The target was a DUF4440 domain-containing protein from Mesorhizobium: MLSGGTQETWVMSVTSDKPEHVATAFANAWNRHDMDEFASLFASDANFVNVVGVWWKNRSEIEAAHRATHDTMFRDSRLEGDISSVVELAPGLASVHYTWTLTGAFAPDGSPAGVRKGILLLIVQEGQSGWRIKVAQNTDIVPGAIAPAGSKG

The starting binder was this nanobody, numbered sequentially along its chain: EVQVVESGGGLVQPGGSLRLSCAASGFSWIDNPVWVAWYRQAPGNQHERVAIITSAGSPGYRDSVKGRFTISRDNAKNTGYLQMNSLKSEDTAVYYCATILINADNEWDFTFYWGQGTQVTVSS

Here is the predicted structure of the unmutated complex.
């Protein structure tokens, strides 16, 4: 028989007690390359849009995509960063901006990808077991890039 | 149609060696960014990546197999290999080859093509 602990006990140990700590938990799970831990940070119906516009519509899709990339291009990657903004949007609802640096990734052709930087937006919602990610949007910082003017694209 | 076929599994005593092969068809590994990975799964466990080699030839290994296993590839033959030396009982598993086609323009766009698996059993 498992320990007989209540659902409340198990869930409280997984998630953060402050909204901004969800961003720290994101980086920690990324750096352990533990995609069970990573997926546990998301609500079951969470949405995540990545840096190239791929849109994952639930936790299972988010987990599968990150399991694939952490088995391949991100397998040796390290994510570091700072919490740049926390805004309470409503009771139990917050936005968190996490400005990150990624090292150790590989490009699709198998060569080192170099250092990348970006901004991760998390919309986090407080539940019975702590804060979880409801919406994520990730944006690469591309030095010198500007949005195309007047092109159809 | 893409096909992936593993071979080379079998029964071996501890300390022995096996060489697994992963023959693929359906697209050229010379013309496409294809990575090759070996996974294994023992009964009751989740599958785990054992080794990977990028299209540029850069290998990566799970810590428990470093120094004992060597991944390699022959792009002209669309074939990957896993040389397994100094085998231990904990290496017993079904071994699966994954050939991974990566979209050169969108690194988050993968297609994994899996073989059916080959059994490796290390037993005295």
């Amino acid at each position: 028989m498992l320990s007989g602990g209540t659902q409340e006990t198990w869930v409280m140990s997984v998630t953060s007690d402050k909204p901004e700590h969800v961003a720290t938990a994101f980086a920690n799970a990324w750096n352990r390359h533990d995609m069970d831990e990573f997926a546990s940070l998301f609500a079951s119906d969470a949405n995540f849009v990545n840096v190239v516009g791929v849109w994952w519509k639930n936790r299972s899709e988010i987990e599968a995509a990150h399991r694939a990339t952490h088995d391949t291009m991100f397998r040796d990657s390290r994510l570091e960063g700072d919490i740049s903004s926390v805004v309470e949007l409503a009771p139990g609802l917050a936005s968190v901006h996490y400005t990150w640096t990624l090292t150790g990734a590989f490009a699709p052709d198998g060569s080192p990808a170099g250092v990348r930087k970006g901004i991760l937006l998390l919309i986090v919602q407080e539940g019975q077991s702590g804060w979880r990610i409801k919406v994520a949007q990730n944006t690469d910082i591309v030095p010198g890039a500007i949005a195309p003017a007047g092109s159809k694209g | 149609e893409v096909q992936v076929v593993e071979s080379g599994g079998g029964l071996v005593q501890p300390g022995g060696s096996l060489r697994l092969s992963c023959a693929a068809s359906g697209f050229s590994w010379i013309d496409n960014p294809v990575w090759v990975a070996w996974y294994r799964q023992a009964p009751g466990n989740q599958h785990e990546r054992v080794a990977i080699i990028t299209s540029a030839g850069s290998p990566g290994y799970r810590d428990s197999v470093k120094g004992r296993f060597t991944i390699s590839r022959d792009n002209a033959k669309n074939t990957g290999y896993l040389q397994m030396n100094s085998l231990k009982s904990e290496d017993t598993a079904v071994y699966y080859c994954a050939t991974i086609l990566i979209n050169a323009d969108n690194e988050w766009d993968f297609t994994f093509y899996w073989g059916q698996g080959t059994q490796v059993t290390v037993s005295s």

All structures and binding outcomes here were computed rather than measured.

The first variant made the replacement W35Q in CDR1 of the starting design, our initial template. W35 lay against the target's T72, M73, F106, P108 and G110 and hydrogen-bonded to the P108 backbone. The W35Q variant was predicted to bind much less strongly. It had no reliable pose, and glutamine was probably too small to cover that patch.

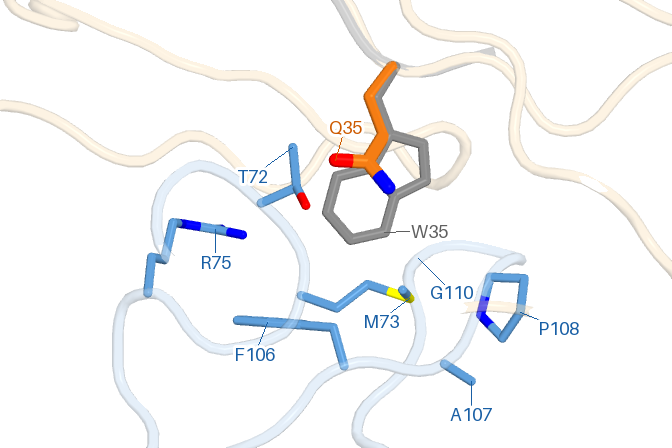
W35Q is overlaid on the template's pose, with the old side chain gray, the new one orange, and target residues including M73, F106 and P108 blue. Only one of the repeated predictions is pictured each time, with dashes for its possible hydrogen bonds; the text goes by what most predictions agree on, which may be fewer bonds.

Next, W35Y changed the same tryptophan, while N106Y changed a CDR3 residue that touched the target's V52. Relative to the template, the pair made a far poorer predicted binder. Its placement was uncertain. A smaller aromatic ring may not have substituted for tryptophan, though either replacement could have been responsible.

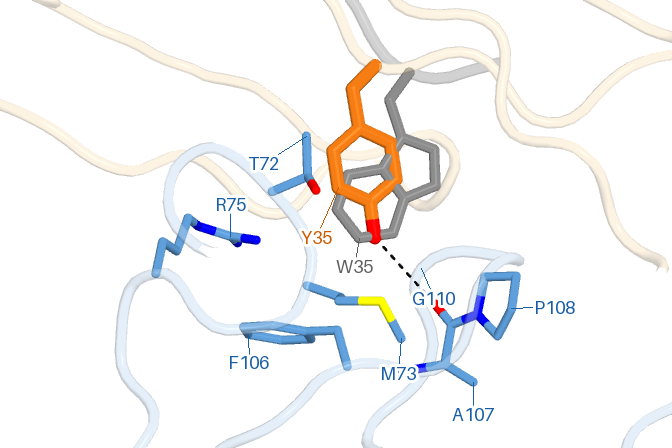
W35Y is shown with the target's T72, M73, F106 and P108.

W35M and N106L put aliphatic side chains at those same two contact sites. Together, they greatly weakened modelled binding, and no dependable complex emerged. All three variants lacking W35 had fared badly, suggesting a need for its broad ring, although only the first isolated that position.

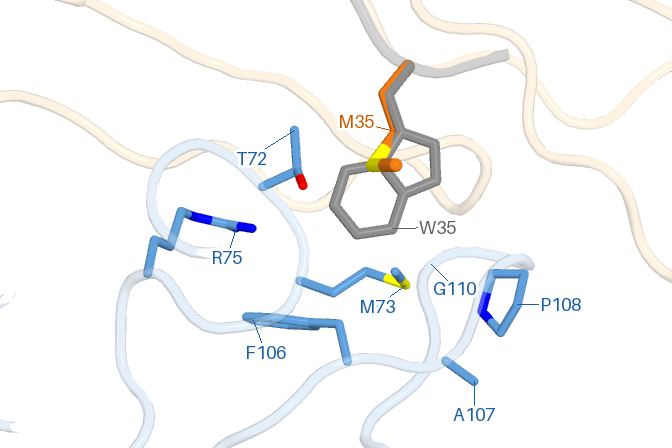
W35M is overlaid on the template's pose beside the target's M73, F106 and P108.

In CDR2, T54E came with G60L. T54 rested on the target's G110, and G60 only grazed the target's R75. On the prediction, I'd call this pair a heavy loser. Without a trustworthy pose, I could only suspect that the added bulk or charge fitted poorly.

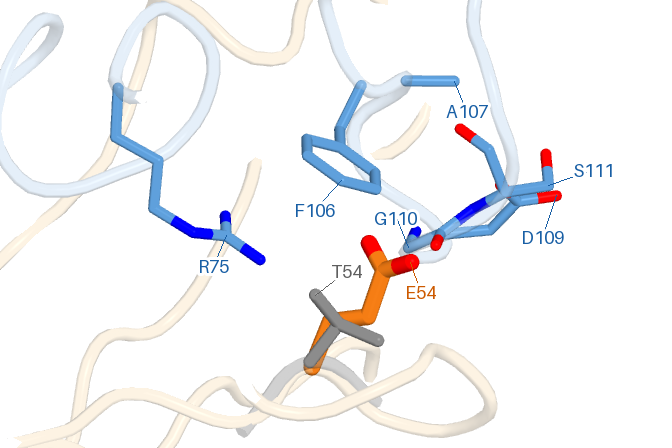
T54E is overlaid on the template's pose near the target's R75, F106, D109 and G110.

T54V alone kept threonine's shape beside the target's G110 but exchanged its hydroxyl for a methyl group. The binder bearing T54V underperformed the template in the prediction. It could not be placed reliably, but with size nearly unchanged, the loss hinted that the hydroxyl mattered.

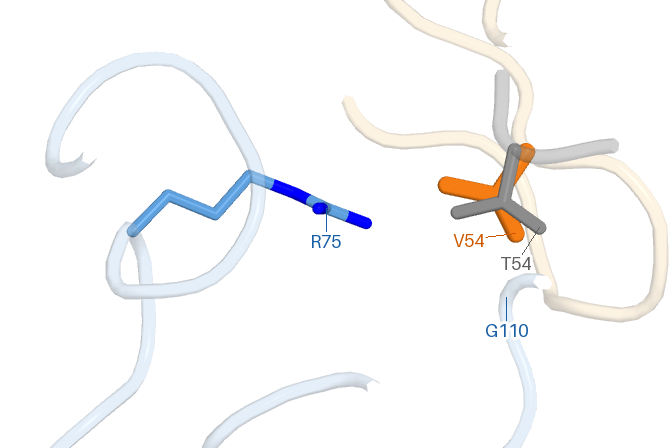
T54V appears with the target's R75 and G110.

G60Y enlarged the glycine near the target's R75, and N106I replaced the asparagine on the target's V52. This variant was expected to bind much less strongly. No convincing pose was available to show which replacement was at fault.

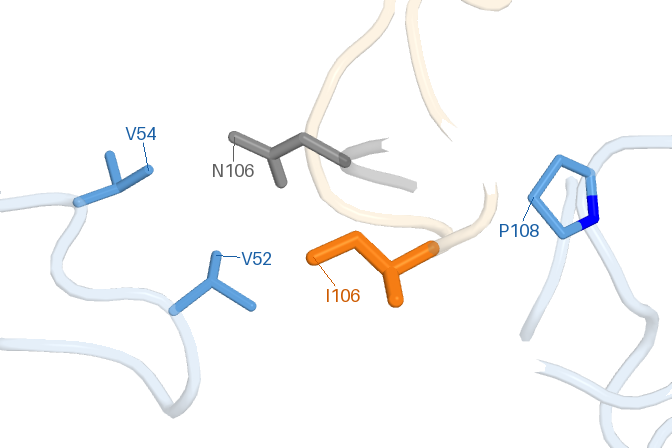
N106I is shown with the target's V52, V54 and P108.

G60S made a smaller change near the target's R75, while F112S removed a CDR3 ring that sat on the target's helical A68. Relative to the template, they made the nanobody a much poorer predicted binder. The pose was unresolved. Losing either nonpolar cover over the helix or glycine's backbone freedom might have been costly.

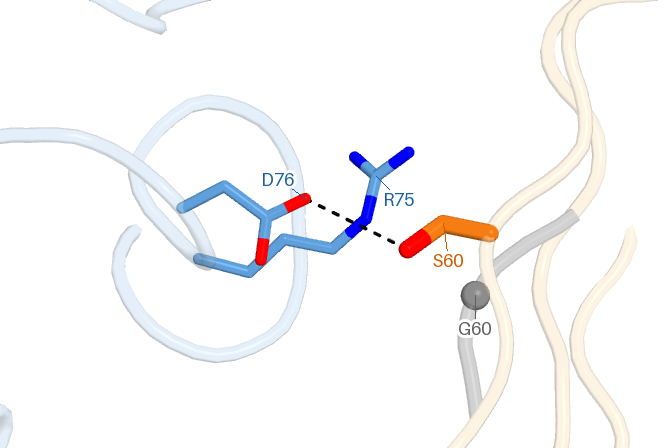
G60S appears beside the target's R75 and D76.

T54Q put a longer, neutral polar side chain where threonine met the target's G110. This replacement sharply weakened computed binding and left the docking uncertain. Polarity alone was apparently insufficient, and the position probably needed a short side chain too.

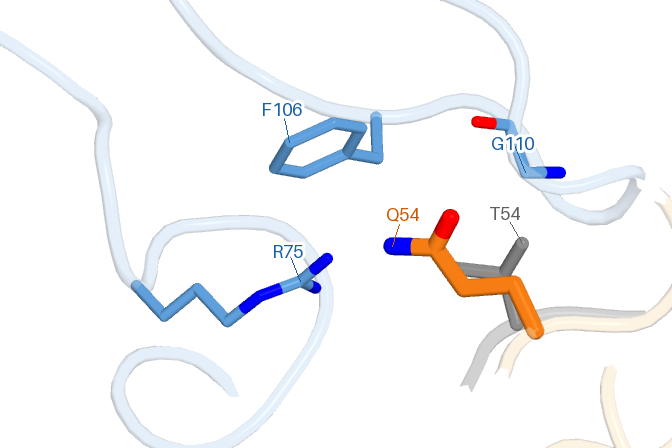
T54Q is shown with the target's R75, F106 and G110.

P33Y replaced a CDR1 proline that only brushed the target's P108 and D109. I'd call P33Y a predicted winner, and it became the template. The tyrosine packed against both residues, so its ring probably helped by reaching a loop surface that proline had left mostly uncovered.

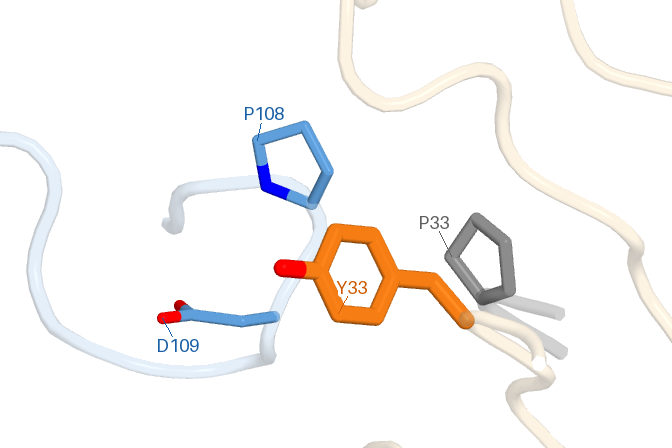
P33Y appears with the target's P108 and D109.

On that template, T54H brought a ring to the contact with the target's G110. The binder bearing T54H fell far below the template in predicted binding. Yet histidine packed against the target's F106 and G110 and hydrogen-bonded to its R75 and the G110 backbone. Those contacts did not explain the loss, though accommodating the larger side chain may have carried a cost.

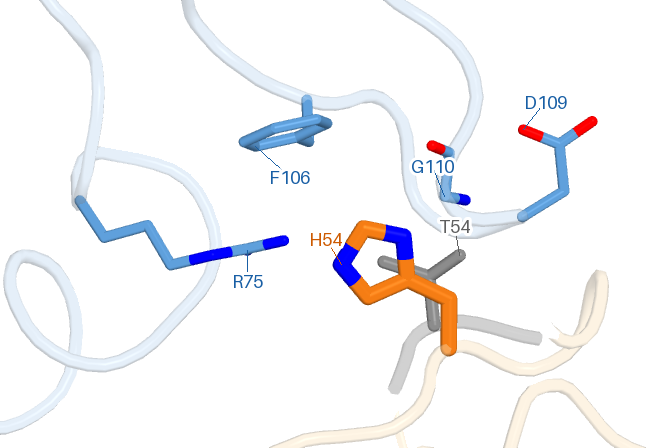
T54H is shown among the target's R75, F106, D109 and G110.

Y33T shortened the tyrosine on the target's P108 and D109, and I52T changed a CDR2 residue lying against the target's T72 and R75. This variant was predicted to bind less strongly. T33 retained only the P108 contact, while T52 traded its packing for hydrogen bonds to R75. The binder's R49 gained a salt bridge to the target's D71, but the binder's S55 lost hydrogen bonds to the target's loop backbone. The new polar contacts apparently did not repay the losses.

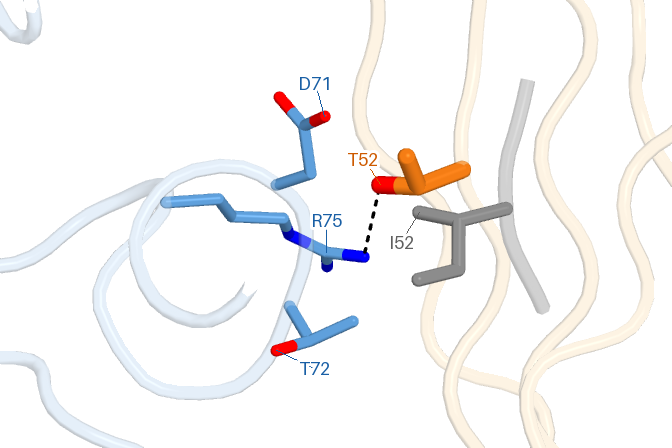
I52T appears with the target's D71, T72 and R75.

In CDR3, A104Q was paired with F110M. A104 scarcely reached the target's P108, whereas F110 covered the target's A68, T69 and M73. Relative to the template, the pair made a better predicted binder, and both were carried forward. Q104 held no consistent target contact. M110 kept the old partners and added the target's T72, which the binder's I100 now touched too. Flexible methionine may have followed the helix surface better, but its contribution was not isolated.

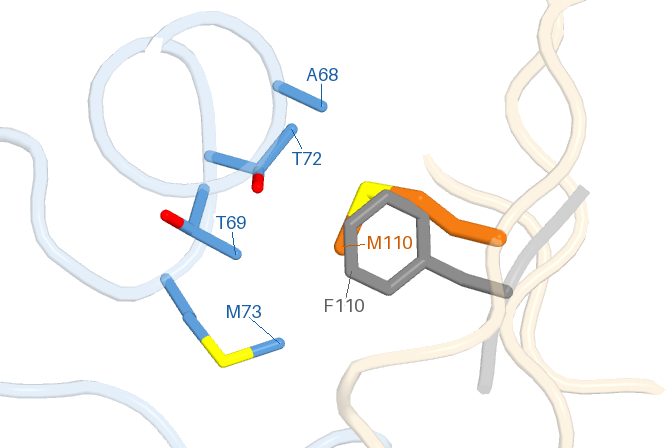
F110M is shown with the target's A68, T69, T72 and M73.

I100H then replaced that CDR3 isoleucine on the target's T72. It greatly weakened predicted binding, and no credible pose was found. A rigid, polar ring may have suited the site less well than an aliphatic side chain.

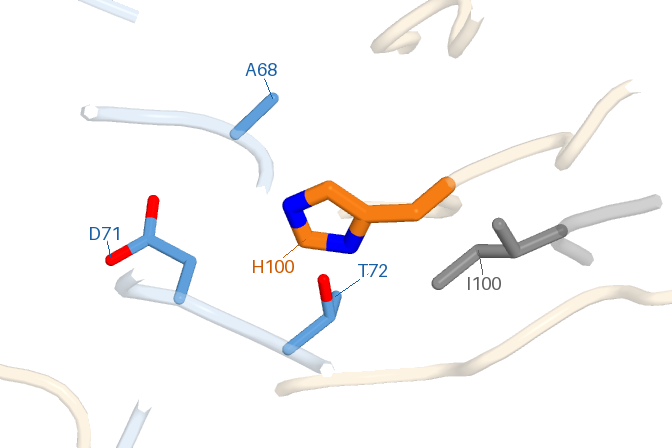
I100H appears near the target's A68, D71 and T72.

A56S came with F112I. In CDR2, A56 touched the target's G110 and shared a backbone hydrogen bond with its D109, while F112 rested on the target's A68. I'd call this pair a predicted loser by a wide margin. S56 kept the hydrogen bond but lost the packing, I112 made no lasting contact, and the binder's Y39 stopped packing against the target's D71. The lost packing probably mattered, though neither replacement was tested alone.

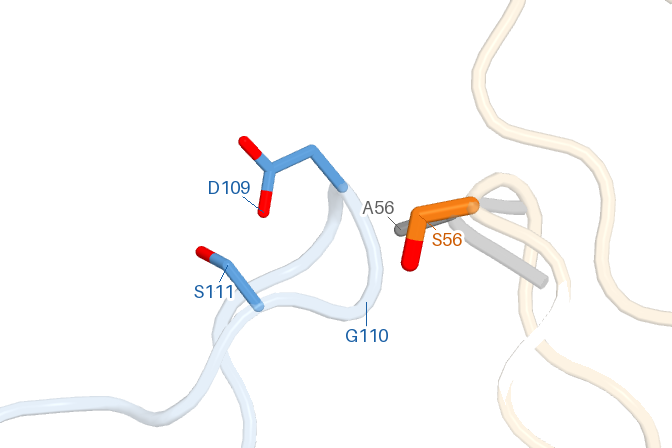
A56S is shown beside the target's D109, G110 and S111.

I52V trimmed the side chain on the target's T72 and R75, and I102M changed a CDR3 contact with the target's P108. The binder bearing both outperformed the template in the prediction and took its place. V52 kept only R75, and M102 stayed on P108. The binder's T54 gained packing against the target's F106, and the binder's S58 backbone hydrogen-bonded to R75, although the binder's Y33 left P108 and its I100 left T72. The pair may have let CDR2 settle more favorably.

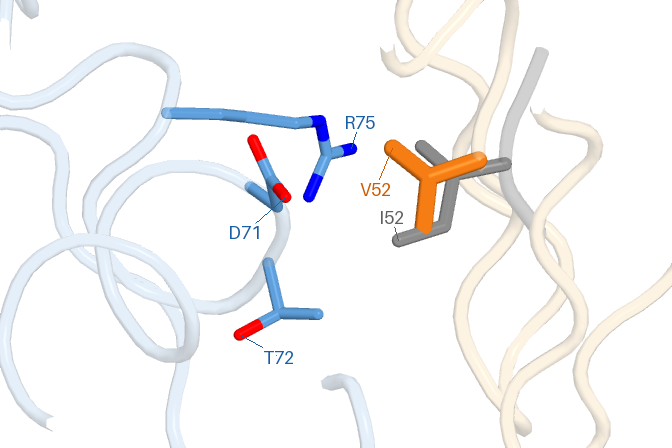
I52V appears with the target's D71, T72 and R75.

T54V was then combined with A56G. Both old residues touched the target's G110, and T54 also met the target's F106 and hydrogen-bonded to the G110 backbone. This variant was expected to bind less strongly. V54 kept only the G110 packing, and G56 had no stable contact. That fitted a role for the threonine hydroxyl, though losing alanine's methyl may also have counted.

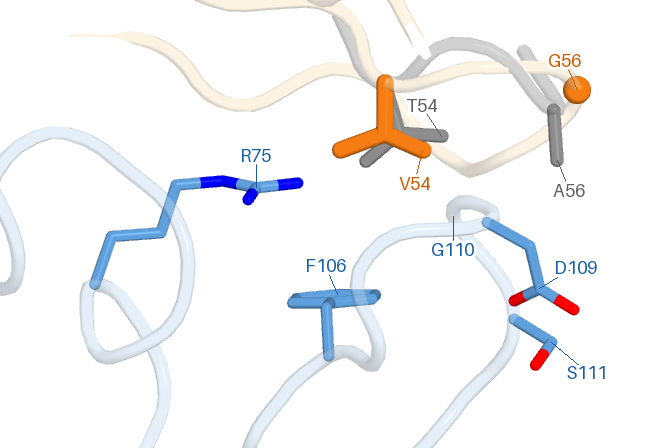
T54V and A56G are shown with the target's R75, F106, D109 and G110.

The best design carried P33Y, I52V, I102M, A104Q and F110M, had a confidently modelled interface, and was predicted to bind far better than the start: EVQVVESGGGLVQPGGSLRLSCAASGFSWIDNYVWVAWYRQAPGNQHERVAVITSAGSPGYRDSVKGRFTISRDNAKNTGYLQMNSLKSEDTAVYYCATILMNQDNEWDMTFYWGQGTQVTVSS

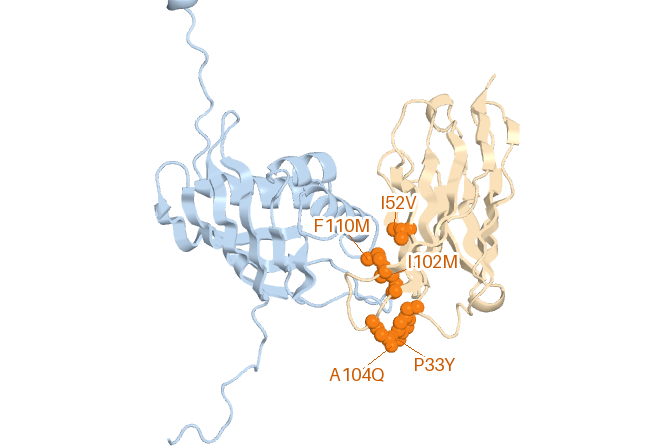
The whole final complex shows the target in pale blue and the binder in pale orange, with side chains that differ from the start as orange spheres.

So what did this target want? Along its loop from F106 to G110, the predictions favored aromatic cover from the binder's W35 and Y33, next to a small, polar T54. Every replacement tried at 54, whether larger or nonpolar, lost ground. Over the target's helix at A68 and T69, they favored hydrophobic side chains, with M110 and F112 in the best binder. Aliphatic residues also suited binder positions 52, 100 and 102, although V52, M102, Q104 and M110 were only judged in pairs.

Other modelled contacts were never varied. The binder's W108 lay among the target's V52, W56, H66 and F74, the binder's E107 formed a salt bridge with the target's R116, and framework residues Y39 and R49 hydrogen-bonded to the target's D71. The predictions argued most directly against replacing the binder's W35 or T54, or putting histidine at 100. Changes at binder positions 56, 60, 106 and 112 also looked risky, but that evidence came only from paired replacements.